The target is the DUF6855 domain-containing protein from unclassified Phycicoccus, and the binder is a nanobody.

Target sequence: MGAGTKDDPWTLRTPPGSGDYTMYRDDDTDPPQLVCQVGSTRLTYDARVIDDLHAWLREQGDWVPLGSADEQKPAKDGTVEAWARSEGNPLGGWYGLRKGYRGRVGMYLPPLLEELGLAEVEHQPRNNRMRAI

Starting binder sequence: QVQLQESGGGLVQAGGSLRLSCAASGNLSSVNVMGWYRQAPGKEREFVASIDIVGRTKYADSVKGRFTISRDNAKNTVYLQMNSLKPEDTAVYYCAVRDVPDGRIPNLRFYWGQGTQVTVSS

Everything said here about structure or binding is computed, not measured.

In the first round the mutation is G to K at position 35, counting residues sequentially along the binder. The modelled interface deteriorates. G35, at the end of CDR1, comes only marginally near the target's M1, and no contact is confidently predicted for K35. A long, charged side chain probably suits neither the limited space nor the hydrophobic M1. The starting design remains the parent.

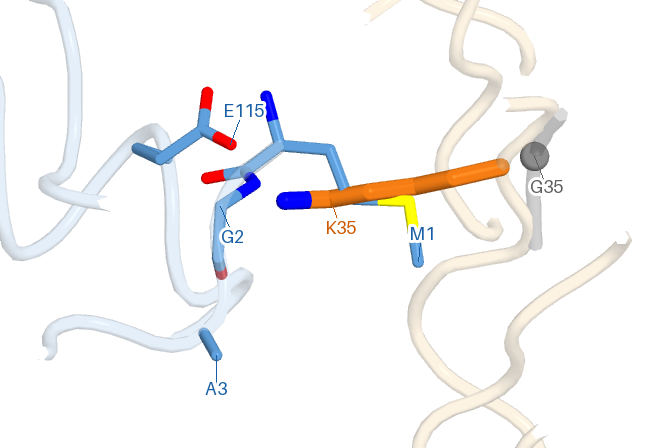
G to K at position 35, laid onto the parent's pose, with the old side chain in gray, the new one in orange and target residues M1, G2, A3 and E115 in blue. Each close-up shows one of several predicted models, with close polar atoms joined by dashes; the text counts only contacts that most of the models share.

The next round combines two CDR3 mutations, R to S at position 104 and F to I at position 110. The pair is less likely to bind, by the model. In the parent, R104 has a slight contact with the target's D51, while F110 lies against M1, G2 and A3. Neither replacement has a confidently placed contact. Loss of a positive charge near D51 and of an aromatic surface near M1 could each contribute, but the pair does not separate them. The parent is unchanged.

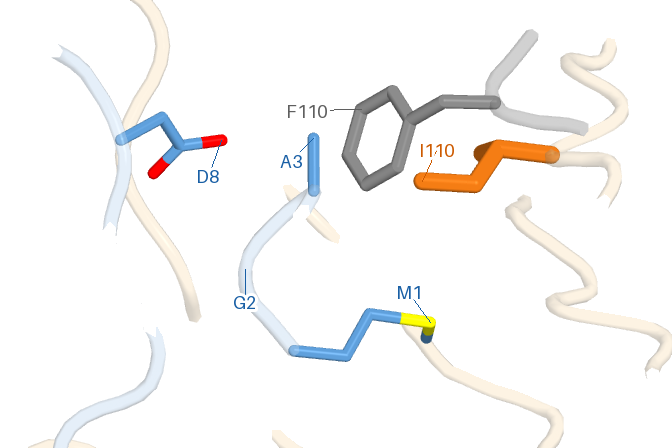
F to I at position 110, shown with target residues M1, G2, A3 and D8.

V to Y at position 31, in CDR1, is expected to enhance affinity by a large margin. V31 only grazes L116, G117 and L118 of the target, whereas Y31 rests against H54 and L118. Elsewhere in the binder, I53 now meets I133, V54 meets E120 and V100 meets L118, while Y37 gives up its hydrogen bond to the backbone of G2. The larger aromatic ring probably fills space that valine leaves open. Y31 is carried forward in the new parent.

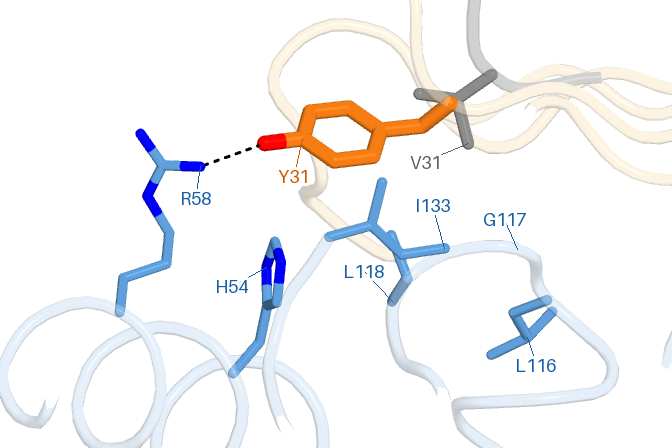
V to Y at position 31, shown with target residues H54, R58, L116, G117, L118 and I133.

Another round pairs I to W at position 53 in CDR2 with A to I at position 96 in CDR3. The modelled interface deteriorates, even though its contacts look richer. W53 keeps I53's contact with I133 and adds a hydrogen bond to the backbone of G117; I96 sits firmly against M1, which A96 only brushes. The contacts do not explain the result, and neither mutation can be blamed alone. Both are dropped.

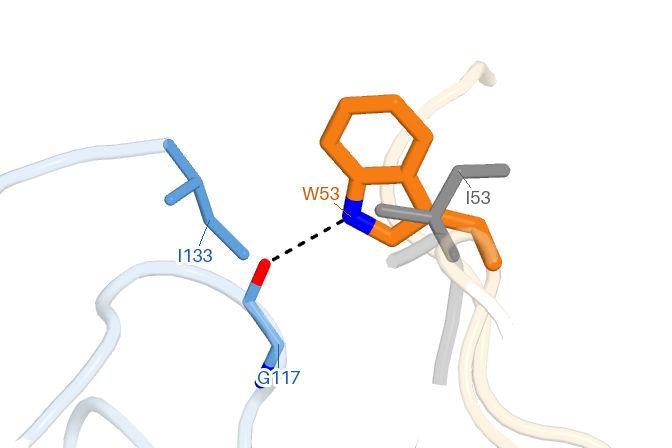
I to W at position 53, shown with target residues G117 and I133.

V to L at position 33, in CDR1, is far less likely to bind, by the model. Both side chains touch M1, so the direct contact survives, but V100 in CDR3 loses its contact with L118. Leucine is just as hydrophobic in character but larger, and the extra bulk may disturb the surrounding packing. V33 stays in the parent.

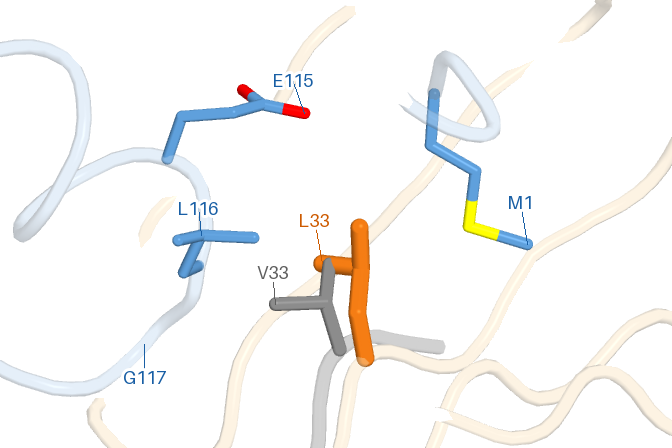
V to L at position 33, shown with target residues M1, E115, L116 and G117.

At position 103, in CDR3, the mutation is G to T. It is expected to reduce affinity strongly. G103 has only faint contacts with D51, H54 and L118, and T103 has none that is confidently predicted. Glycine is the smallest residue and gives the chain unusual freedom, so any added side chain may upset the loop here. The parent keeps G103.

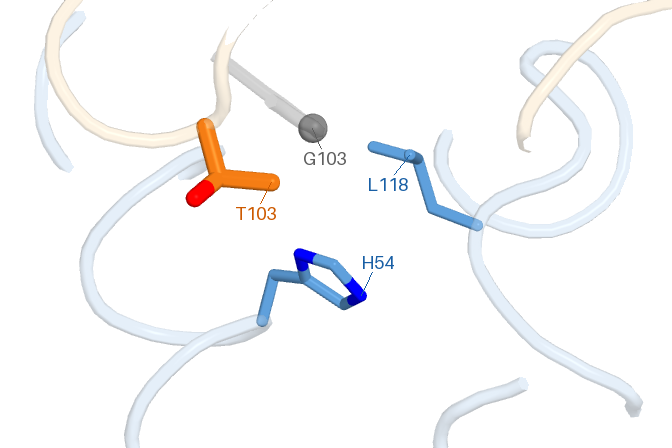
G to T at position 103, laid onto the parent's pose, shown with target residues H54 and L118.

R to M at position 98 and I to F at position 105, both in CDR3, come together in the following round, and the modelled interface deteriorates sharply. R98 forms a salt bridge with the target's E115, hydrogen bonds to the backbones of G2 and E115, and contacts with M1 and L116. I105 lies against I50, D51 and L116, and its own backbone hydrogen-bonds to D51. Confident contacts are missing for both replacements. Methionine cannot replace arginine's charge, a likely part of the loss, though the share due to F105 is unknown. Neither mutation is kept.

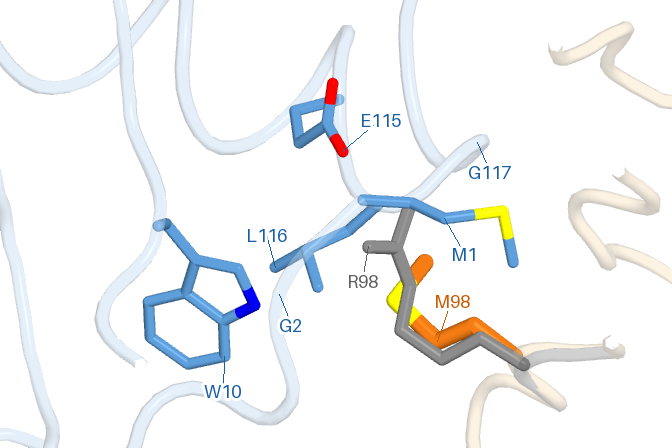
R to M at position 98, laid onto the parent's pose, shown with target residues M1, G2, W10, E115, L116 and G117.

Two CDR2 mutations follow, S to L at position 50 and I to V at position 53. Together they make the design far less likely to bind, by the model. S50 touches M1 and I53 touches I133; neither new side chain has a confident contact. Leucine may be too bulky for serine's place, while valine offers less surface than isoleucine, but the effects cannot be divided. The parent stands.

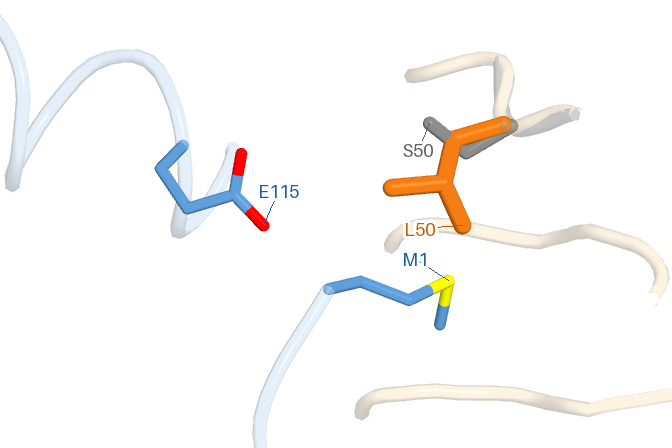
S to L at position 50, laid onto the parent's pose, shown with target residues M1 and E115.

D to E at position 52, also in CDR2, is expected to reduce affinity by a wide margin. D52 has little contact with the target's E114, and E52 has no confidently predicted contact. The charge is the same, so the added length is the likelier problem, perhaps by bringing negative charge closer to E114. D52 remains.

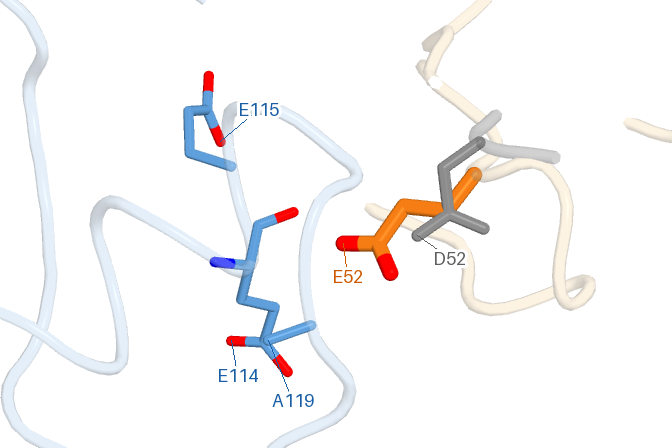
D to E at position 52, shown with target residues E114, E115 and A119.

R to Y at position 56 in CDR2 is joined by V to I at position 100 in CDR3. The modelled interface improves greatly. R56 makes a salt bridge with E114; Y56 replaces it with a hydrogen bond and still lies against the same residue. V100 touches L118, and the larger I100 reaches both L116 and L118. More hydrophobic surface at position 100 may help, but the pair leaves each contribution unresolved. Y56 and I100 both enter the new parent.

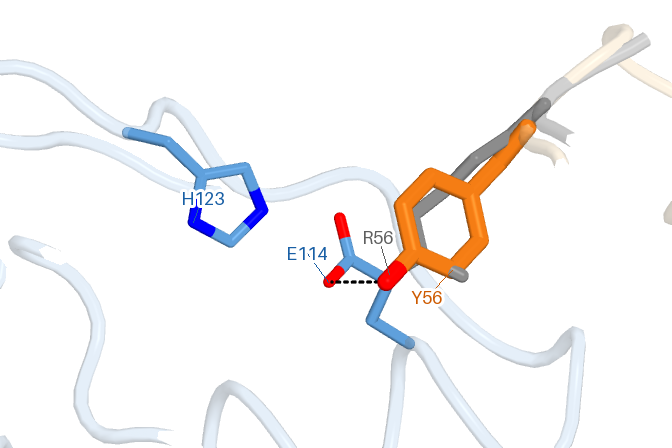
R to Y at position 56, shown with target residues E114 and H123.

R to V at position 98 and P to S at position 106, both in CDR3, make the next pair, which is much less likely to bind, by the model. R98 again bridges to E115, hydrogen-bonds to the backbones of G2 and E115, and touches M1 and L116, while P106 has marginal contact with R25 and D51. No confident contact remains at either position. Valine is short and uncharged, so it cannot make arginine's polar contacts, although S106 may also contribute. The parent retains R98 and P106.

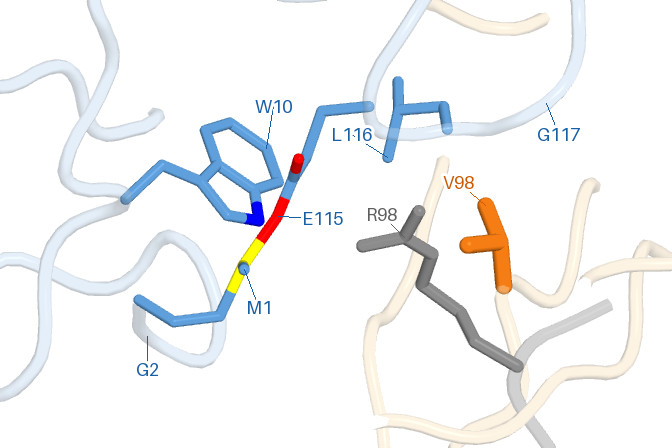
R to V at position 98, shown with target residues M1, G2, W10, E115, L116 and G117.

P to D at position 106 arrives with L to M at position 108, again in CDR3. This pair is expected to enhance affinity. Where P106 is only loosely placed near R25 and D51, D106 forms a salt bridge with R25. L108 slightly touches W10 and L116; M108 settles against A3, and F110 loses its contact with M1. The new pairing of opposite charges is a plausible source of the gain, but M108 could share in it. Both mutations join the parent.

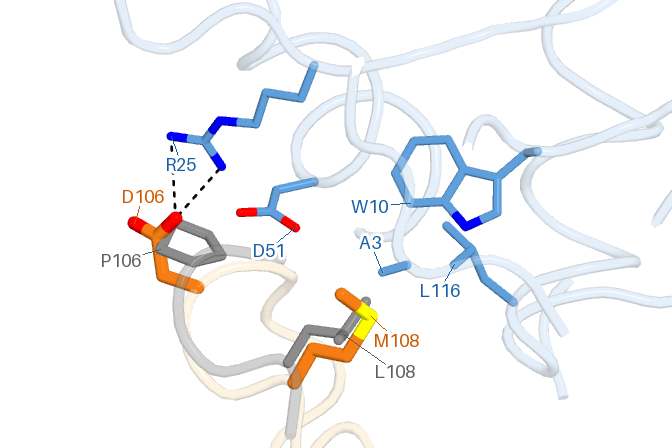
P to D at position 106 and L to M at position 108, shown with target residues A3, W10, R25, D51 and L116.

Y to H at position 56 and G to Y at position 103 are tried together, and the modelled interface deteriorates badly despite several new contacts. H56 leaves E114 and instead hydrogen-bonds to E120. Y103 lies against H54 and R58, Y31 gains hydrogen bonds to R58 and the backbone of I133, and R98 gains one to the backbone of M1. Bulk at position 103 may again be harmful, but the change at position 56 is also a candidate. The parent keeps Y56 and G103.

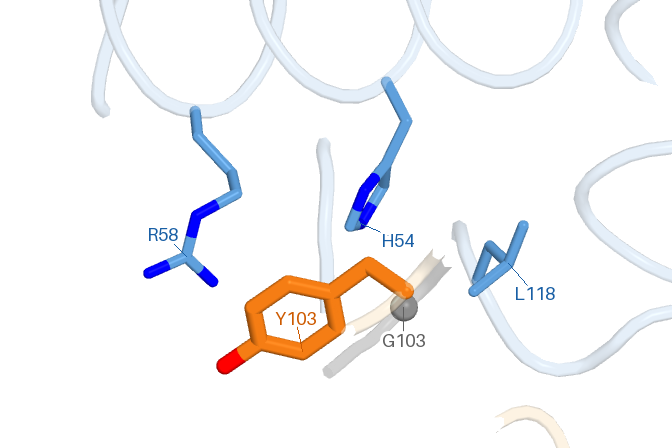
G to Y at position 103, shown with target residues H54, R58 and L118.

V to I at position 33 is less likely to bind, by the model. V33 touches M1; I33 touches M1, L116 and G117, but I105 loses its contact with I50. As with leucine at this position, the added size may disturb neighboring packing more than its own contacts repay. V33 remains.

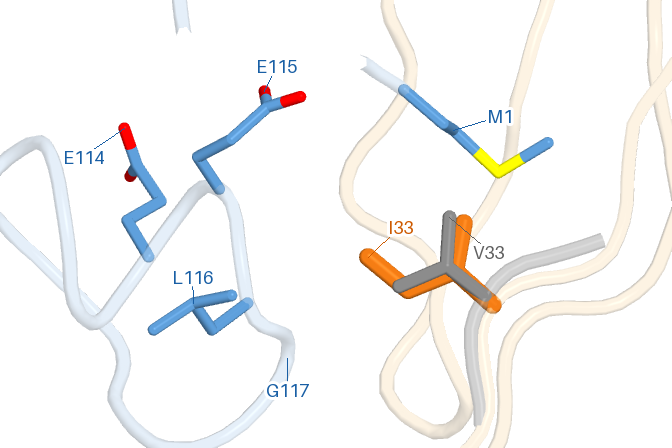
V to I at position 33, shown with target residues M1, E114, E115, L116 and G117.

V to A at position 54 in CDR2 and G to N at position 103 in CDR3 are together expected to reduce affinity greatly. V54 rests against E120 and I133, and G103 again makes only faint contact with D51, H54 and L118. Neither replacement is confidently placed against the target. Alanine offers less hydrophobic surface and asparagine adds a side chain where glycine has none; either could matter. Both mutations are discarded.

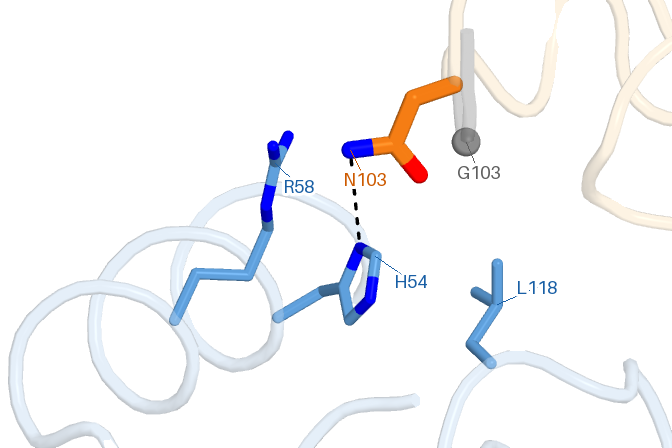
G to N at position 103, shown with target residues H54, R58 and L118.

With R to K at position 98 and G to W at position 103, the modelled interface deteriorates markedly. K98 preserves R98's salt bridge with E115, its hydrogen bond to that residue's backbone and its contact with L116, and adds M1. W103 meets H54 and R58, while F110 regains M1 and Y31 loses H54. Since lysine keeps the charge, the large ring at position 103 is a reasonable suspect, though the pair does not prove it. The parent is unchanged.

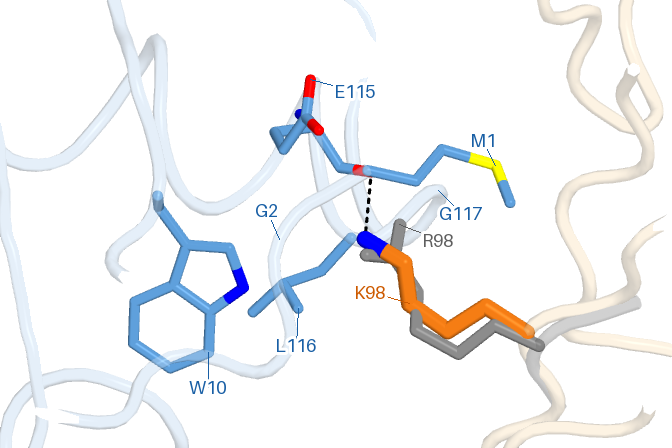
R to K at position 98, shown with target residues M1, G2, W10, E115, L116 and G117.

The best design is therefore the parent carrying Y31, Y56, I100, D106 and M108, predicted to bind far better than the starting design.

Final binder sequence: QVQLQESGGGLVQAGGSLRLSCAASGNLSSYNVMGWYRQAPGKEREFVASIDIVGYTKYADSVKGRFTISRDNAKNTVYLQMNSLKPEDTAVYYCAVRDIPDGRIDNMRFYWGQGTQVTVSS

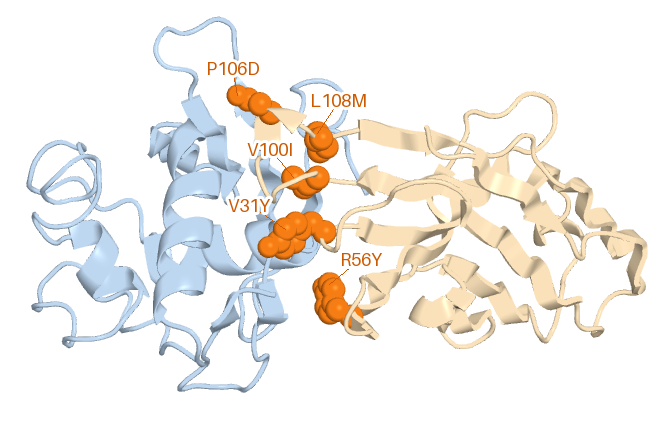
The whole final complex, with the target in pale blue, the binder in pale orange and the side chains that differ from the start as orange spheres.

For this target, the predictions favor a binder that joins a hydrophobic patch to well-placed charges. Position 31 favors a large aromatic side chain, which meets H54, L118 and I133 in the final model; this is the clearest lesson, because Y31 was tested alone. I100 covers L116 and L118, and V54 lies against E120 and I133. I105 meets I50, D51 and L116. Near the target's first residues, V33 and S50 touch M1, Y37 touches it and hydrogen-bonds to its backbone, and M108 and F110 lie against A3.

The polar contacts follow the target's charges. R98 and K58 both form salt bridges with E115, D106 forms one with R25, and Y56 hydrogen-bonds to E114. The support for Y56, I100, D106 and M108 comes from paired mutations, so their separate values remain open. R98 is best left alone, though each of its replacements was also tested alongside another mutation.

The predictions advise against enlarging V33, lengthening D52 or placing lysine at position 35, all tested singly. They also favor glycine at position 103: threonine fails there alone, and tyrosine, asparagine and tryptophan fail in pairs. Changes at positions 50, 53, 54, 105 and 110 also accompany predicted losses, but only in combinations, so caution there is better supported than any firm rule. Finally, extra contacts are not enough: several variants gain them and are still predicted to bind less well.